User: The target is the endoribonuclease MazF from Macrococcus, with the sequence MVEQGTIIKLDLNPTKGKEQAGYRPALVISNKDFNEFTNLVILCPISTTSNSFPLHINLEDNLFTKGKVLCQHPKTIDLNTREYKTIEKVSDEFLNKICTIVSACILPINQ

The starting minibinder is NRELTEGIERVRADLREAEALARQTSGSPRAIGEEMIRKMRALLDEISSSEEAREYLAASRVLLNLLRQYQ

The predicted pose of the binder on its target:
Amino acid sequence: MVEQGTIIKLDLNPTKGKEQAGYRPALVISNKDFNEFTNLVILCPISTTSNSFPLHINLEDNLFTKGKVLCQHPKTIDLNTREYKTIEKVSDEFLNKICTIVSACILPINQ
Amino acid sequence: NRELTEGIERVRADLREAEALARQTSGSPRAIGEEMIRKMRALLDEISSSEEAREYLAASRVLLNLLRQYQ
């Protein structure tokens, strides 16, 4: 079972992805209960773009993975139908930051 | 460009409100909010298109919602 806060590499393209060309890093943000009961994960892609969009959050400097988490692009993926590779885990503090920002994109607005 | 200027001013207004909300917030949400404010303020003067301004406005609205969850 892939744990929350894990960076994995997988083909994020539609169903016709190629192993050698399409693998991109992504951060698993869904919690253990969701992952276990649904057999799905929710993840955010990681990109090395030079885009300064404020919802693109730089990864921690000490990681092997480089880039920014795209907090506005959460995706639901069935990992049982995909080839993927587990790379590393982010810190709990970083995970909390990403989950907080993603949640702010979807929670109702209170004026 | 009027659309660009108006967009930037709306982002600035959202950032002023976010600063006020952050002062009333504690813990990790305050730290996260303050970091986002600093990042956006550092880059505001580099916004050069109305598309960029709309992206920043979207982000400032998310920031406000983030901070409002912890009031």

Advisor: All structures and binding outcomes here are computed, not measured.

User: If the binder acquires isoleucine in place of Glu55, phenylalanine in place of Ala59, methionine in place of Asn65 and leucine in place of Arg68, which way would binding move?

Advisor: Sharply downward, by prediction. No reliable complex emerges, so the starting design remains the incumbent. All these positions lie on helix 3, where Ala59 fits against the target's Pro54 and Leu55, and Asn65 hydrogen-bonds to the backbone of its Ala104 and Leu107. Phenylalanine may crowd the former site and methionine cannot make those bonds, but no substitution can be blamed individually.

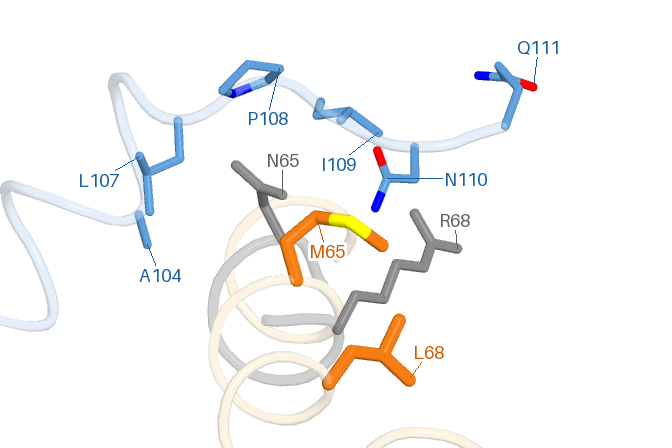
Methionine in place of Asn65 and leucine in place of Arg68 near the target's Ala104, Leu107, Ile109 and Gln111, with old side chains gray, new ones orange and target residues blue. Dashes in these pictures mark polar contacts in a single prediction; the discussion ignores those that don't recur across predictions.

User: Do tryptophan in place of Ile32 and serine in place of Tyr70 undermine what the incumbent does well?

Advisor: Yes, predicted binding weakens. On helix 2, Ile32 nestles against the target's Lys97, Thr100 and Ile101. Tryptophan trades Ile101 for Asn96, and the binder's Ser28 loses its hydrogen bond to Asn96. Ser70 also gives up tyrosine's faint contact with Thr100.

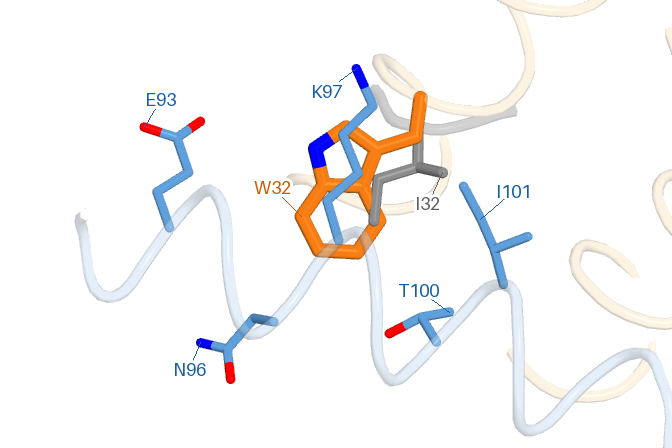
Tryptophan in place of Ile32 beside the target's Asn96, Lys97, Thr100 and Ile101.

User: Does binding improve or worsen with serine in place of Lys39, isoleucine in place of Tyr56, and tyrosine in place of both Asn65 and Leu66?

Advisor: It is predicted to worsen greatly, with no trustworthy placement on the target. Lys39, Tyr56 and Asn65 all hydrogen-bond to the target's backbone, while Leu66 rests against its Thr100, Ile101 and Ala104. Disturbing so many anchors together leaves the cause open.

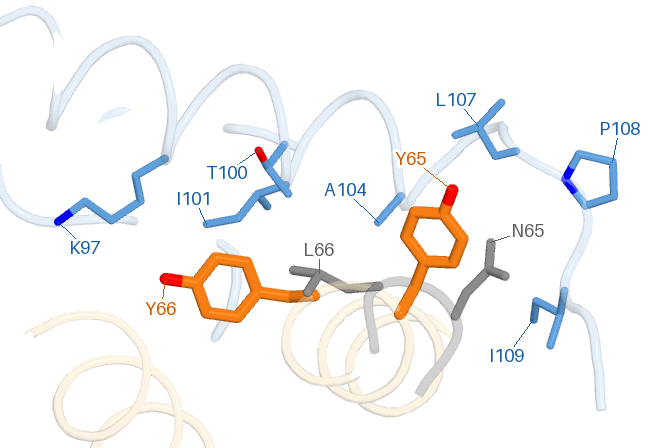
Tyrosine in place of Asn65 and Leu66 near the target's Thr100, Ile101, Ala104 and Leu107.

User: With glutamine in place of Ser28 and tryptophan in place of Ile32, does the binder hold on more or less avidly?

Advisor: Less avidly, the prediction suggests. Gln28 touches the target's Glu93 instead of bonding to Asn96, and Trp32 again misses Ile101, although the binder's Tyr70 settles against Thr100. Both tryptophan mutants suffer the same losses, hinting that the large ring fits poorly, though it is never tried alone.

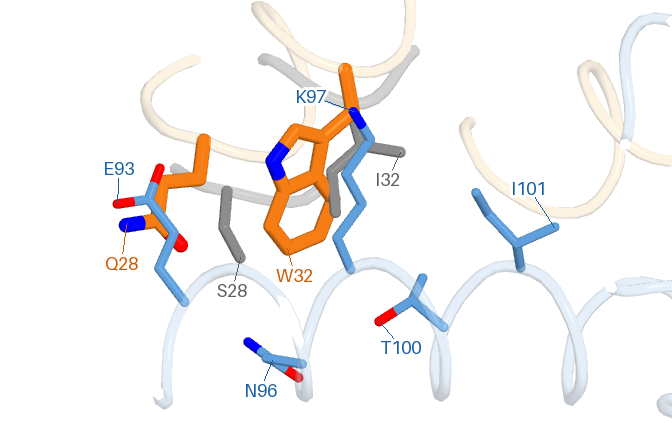
Glutamine in place of Ser28 and tryptophan in place of Ile32 near the target's Glu93, Asn96, Lys97 and Ile101.

User: Is complex formation favoured or disfavoured by lysine in place of Arg68?

Advisor: Neither, as modelled, so the incumbent stays. Arginine only grazes the target's Gln111, and lysine makes fuller contact. The positive charge is preserved, and this peripheral contact seems to matter little.

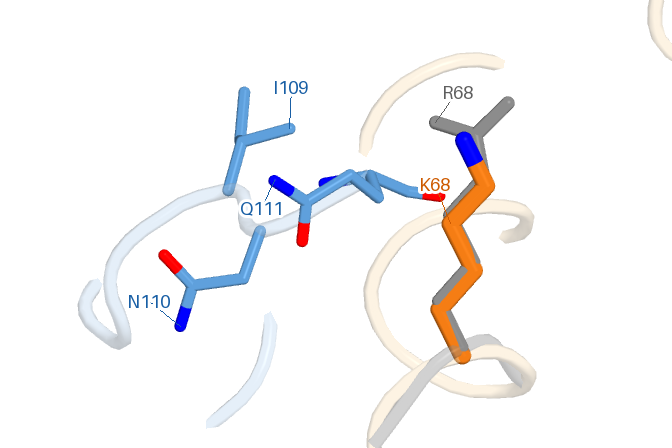
Lysine in place of Arg68 near the target's Ile109, Asn110 and Gln111.

User: Is the mutant with arginine in place of Leu66 a stronger or weaker binder than the incumbent?

Advisor: Far weaker, by prediction, and no dependable complex forms. This substitution comes alone, so the result belongs to position 66. Leucine covers a largely nonpolar patch of target helix formed by Thr100, Ile101 and Ala104, where a long, charged side chain is probably costly to bury.

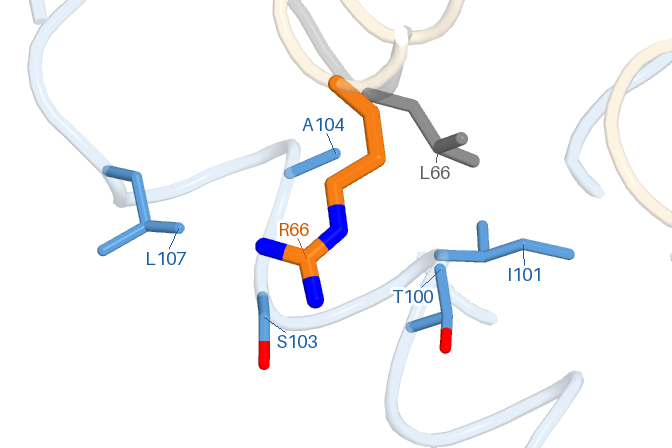
Arginine in place of Leu66 beside the target's Thr100, Ile101 and Ala104.

User: Suppose the incumbent acquires alanine in place of Ser50 and histidine in place of Tyr56. Where does binding go?

Advisor: Upward, the model suggests, and this mutant becomes the incumbent. The binder's His56 keeps tyrosine's contact with the target's Pro54 but drops the hydrogen bond to the Ser52 backbone. On helix 2, Lys39 now touches Pro54 and bonds to its backbone, and Leu43 reaches Ser52. The smaller ring may let this target loop settle closer. Position 50 has no lasting target contact, but alanine could steady helix 3, so the credit cannot be divided.

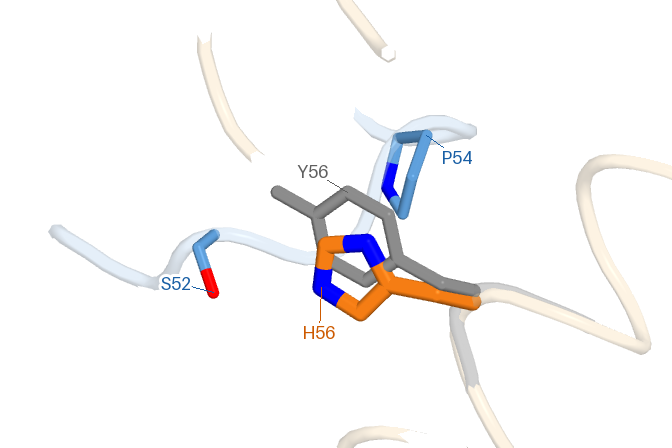
Histidine in place of Tyr56 beside the target's Ser52 and Pro54.

User: Is the incumbent undermined by isoleucine in place of Met36, phenylalanine in place of Met40, valine in place of Glu55 and lysine in place of Leu66?

Advisor: Yes, severely, in the prediction, which finds no convincing bound arrangement. Met36, Met40 and Glu55 ordinarily meet the target's Ile101, Pro54 and Phe53, respectively. Lysine brings charge to position 66, as arginine does, which could suffice, although the other substitutions may contribute.

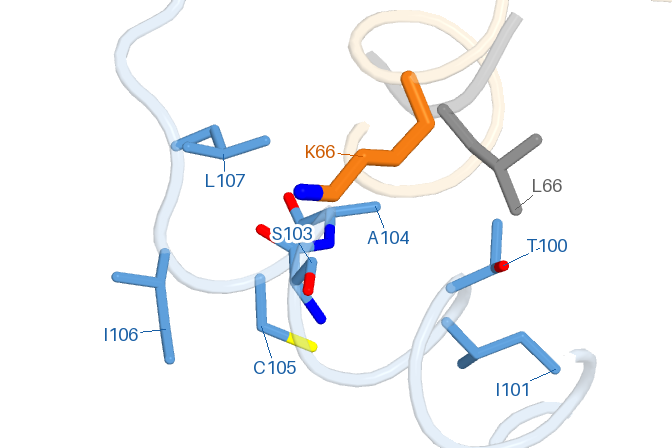
Lysine in place of Leu66, overlaid on the earlier design's pose, near the target's Thr100, Ile101 and Ala104.

User: Can you tell me whether leucine in place of Met36 improves or worsens binding?

Advisor: It improves predicted binding, and the mutant takes over as incumbent. Both side chains, on helix 2, lie against the target's Ile101, so the contacts alone do not explain the gain. Leucine is less flexible and may fill the same hydrophobic space with less loss of freedom.

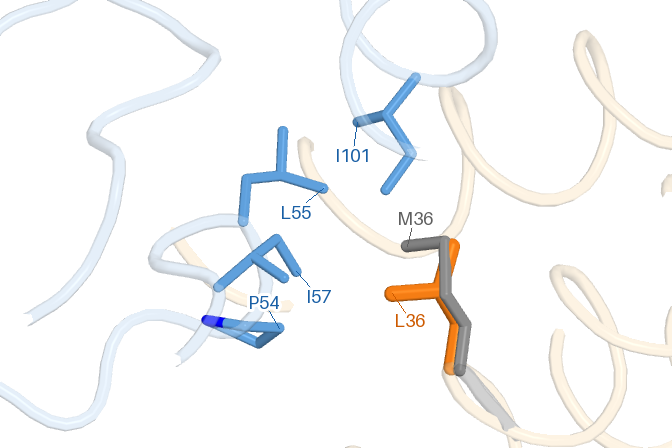
Leucine in place of Met36 among the target's Pro54, Leu55, Ile57 and Ile101.

User: After putting threonine in place of Lys39 and asparagine in place of Leu66, is binding more or less avid?

Advisor: Much less avid, as computed. Thr39 only brushes the target's Pro54, losing lysine's hydrogen bonds to the backbone of that residue and the target's His56. Asn66 scarcely reaches Thr100 and Ala104. The binder's Leu43 gains Phe53, but its Ile32, Glu55 and Ala59 all shed contacts. Threonine seems too short and asparagine too polar, and the interface loosens beyond both sites.

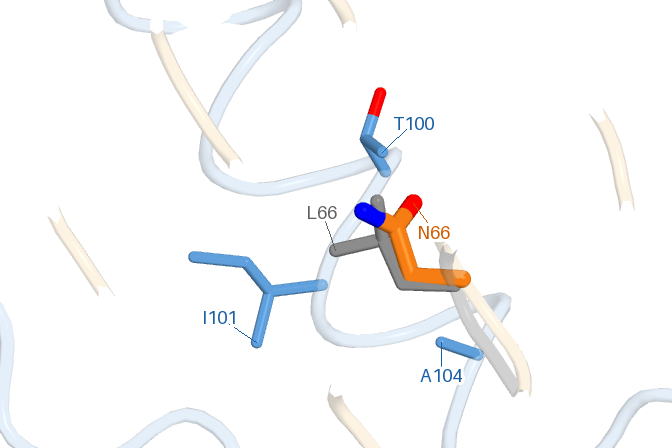
Asparagine in place of Leu66 near the target's Thr100, Ile101 and Ala104.

User: Does arginine in place of Ser26 favour or disfavour complex formation?

Advisor: Neither; predicted formation is about the same, and the substitution is not kept. Position 26 sits in the loop between the binder's first two helices, where neither side chain engages the target consistently.

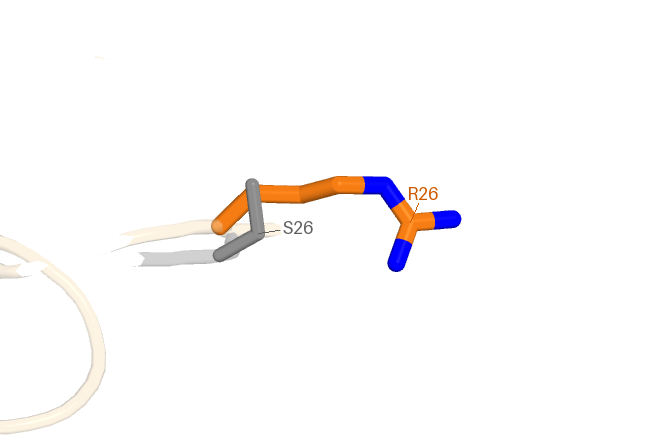
Arginine in place of Ser26, with no target residue close enough to draw.

User: With aspartate in place of Ile32 and leucine in place of the binder's His56, is the mutant stronger or weaker?

Advisor: Far weaker, according to the model. Asp32 retains the target's Lys97 but loses Thr100 and Ile101, whereas Leu56 still meets Pro54. The binder's Lys39 gains a bond to the Phe53 backbone, but its Ser28, Ala59 and Asn65 lose contact with Asn96, Leu55 and Ile109, respectively. A negative charge beside Lys97 might look attractive, yet it probably cannot replace hydrophobic coverage. Leucine's share is unresolved.

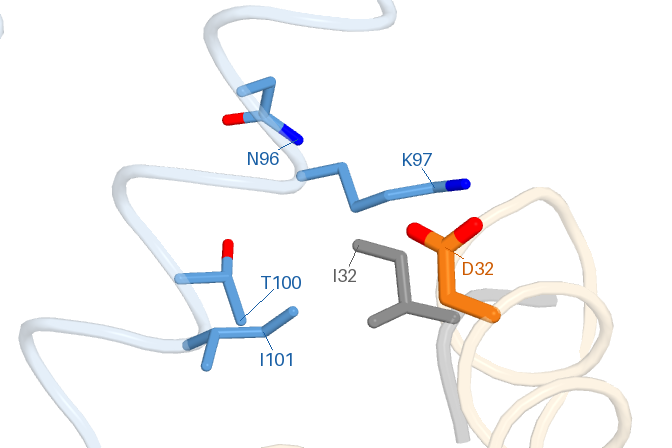
Aspartate in place of Ile32 beside the target's Asn96, Lys97, Thr100 and Ile101.

User: If the incumbent takes arginine in place of Gln24, which way does binding move?

Advisor: Probably nowhere; the prediction stays flat and the incumbent stands. This helix 1 position makes no persistent target contact with either residue, so the added charge has no evident partner there.

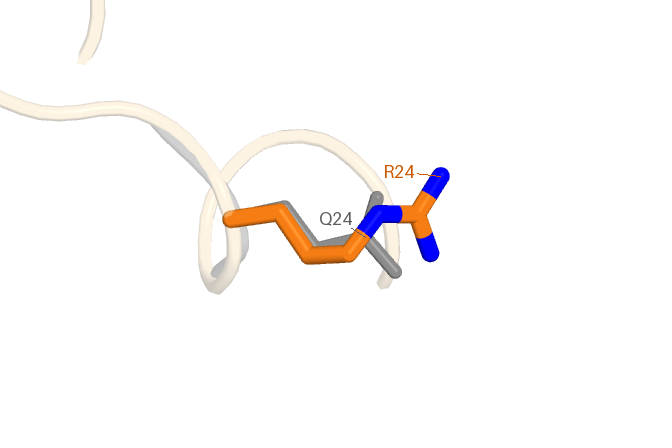
Arginine in place of Gln24, with no target residue within drawing range.

User: Do isoleucine in place of Val11, valine in place of Leu21, arginine in place of Ser26 and glycine in place of Ala58 undermine the incumbent?

Advisor: No, they build on its predicted binding, and all are carried forward. None of these positions, spread across helix 1, the loop and helix 3, holds a contact with the target before or after. Elsewhere, the binder's Glu46 gains a hydrogen bond to the target's Ser52, while its Glu55 leaves Phe53. A small rearrangement of the helices could be responsible. Arg26 alone looks neutral, and the others are not tested separately.

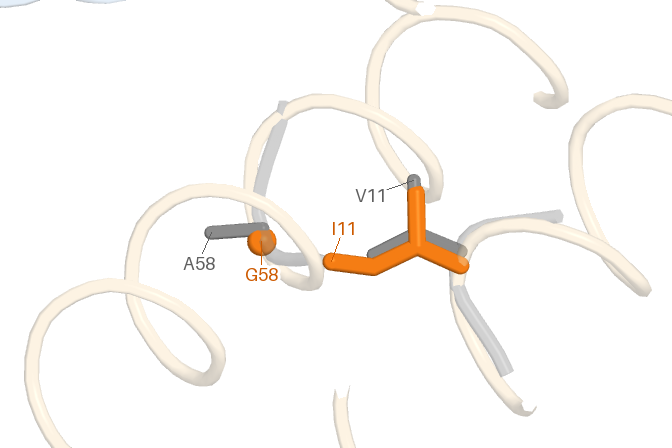
Isoleucine in place of Val11 and glycine in place of Ala58, with no target residue near enough to show.

User: Do methionine in place of Ile32 and alanine in place of Leu66 improve or worsen binding?

Advisor: They worsen it drastically in the prediction, leaving no credible complex. The binder's Ile32 and Leu66 both cover the target's Thr100 and Ile101. Alanine probably leaves a gap, and flexible methionine may not reproduce isoleucine's branched shape, so this patch could be losing support from both helices.

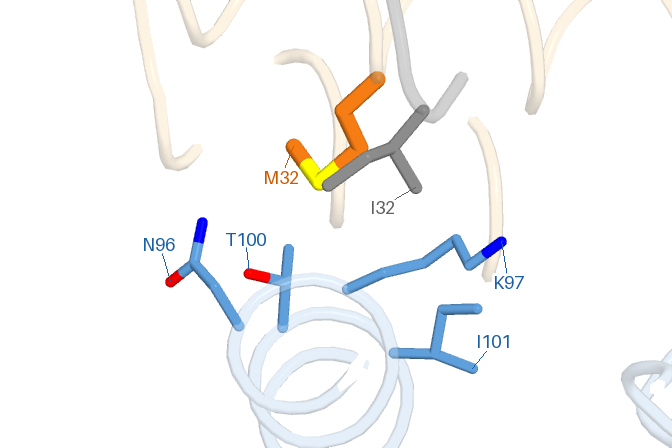
Methionine in place of Ile32 near the target's Asn96, Lys97, Thr100 and Ile101.

User: With serine in place of Glu46 and valine in place of the binder's His56, is the target bound more or less avidly?

Advisor: Less avidly, as modelled. Ser46, on helix 2, loses glutamate's hydrogen bond to the target's Ser52, presumably for lack of reach. Val56 still touches Pro54, and the binder's Glu55 regains Phe53 without making up the deficit. Either the lost bond or the lost ring could matter.

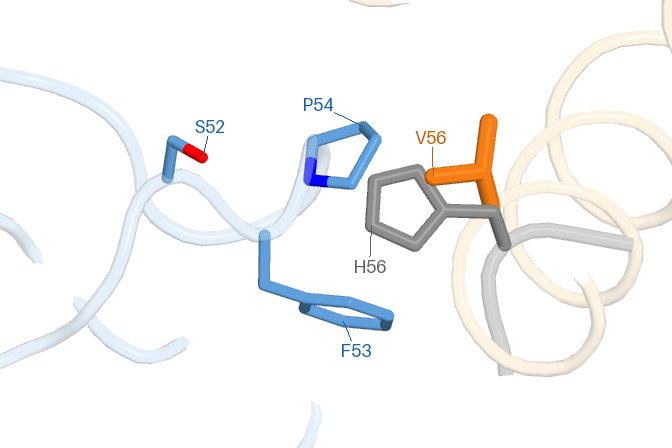
Valine in place of the binder's His56 beside the target's Ser52, Phe53 and Pro54.

User: Is complex formation favoured by methionine in place of Lys39, tyrosine in place of the binder's His56, glutamate in place of Asn65 and threonine in place of Leu66?

Advisor: It is predicted to be heavily disfavoured, with no reliable docking. Methionine and glutamate lack the donors that Lys39 and Asn65 offer the target's backbone, and threonine shrinks the hydrophobic anchor at 66. Tyr56 is compatible with a modelled complex in the starting design, so the others are likelier causes.

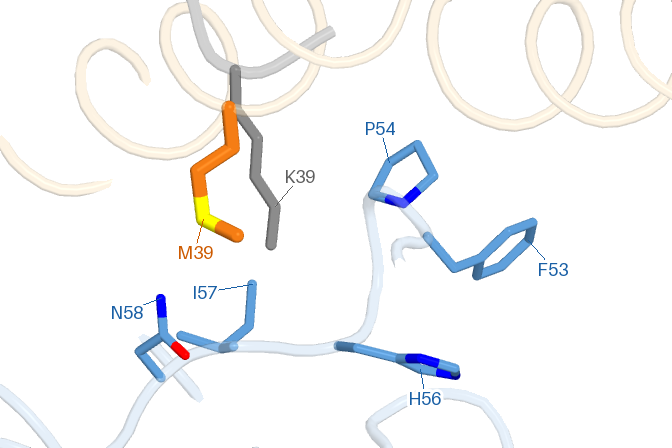
Methionine in place of Lys39 near the target's Phe53, Pro54, His56 and Ile57.

User: Which design is best overall?

Advisor: The incumbent, carrying Ile11, Val21, Arg26, Leu36, Ala50, His56 and Gly58. It has a confidently modelled interface and far better predicted binding than the start. Its sequence is NRELTEGIERIRADLREAEAVARQTRGSPRAIGEELIRKMRALLDEISSAEEAREHLGASRVLLNLLRQYQ

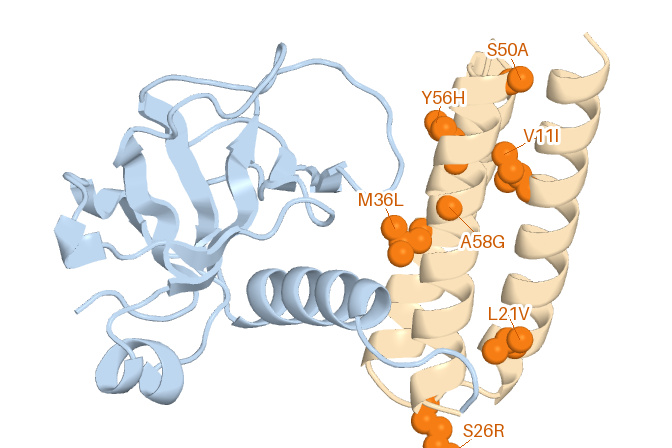
The whole final complex, with the target pale blue, the binder pale orange and side chains that differ from the start as orange spheres.

User: What does this target want from a binder?

Advisor: The predictions favour medium-sized hydrophobic side chains against the target's helix: Ile32, Leu36, Val62 and Leu66, together covering Thr100, Ile101, Ala104 and Cys105. Leucine at 36 and the rejection of arginine at 66 have the clearest support, since each is tested alone.

Around the target's Pro54 loop, they favour a close fit from the binder's Met40, Leu43, His56 and small Ala59. The best design also has polar anchors: Lys39 and Asn65 hydrogen-bond to exposed target backbone, as does Gln69, while Ser28, Glu35 and Glu46 pair with the target's Asn96, Lys97 and Ser52.

The predictions argue against charge at 66 and, from combined substitutions, against other replacements there, tryptophan or aspartate at 32, and removing the donors at 39 and 65. Lone substitutions at 24, 26 and 68 make little difference, so the priority is to keep the hydrophobic patch covered and the backbone bonds intact.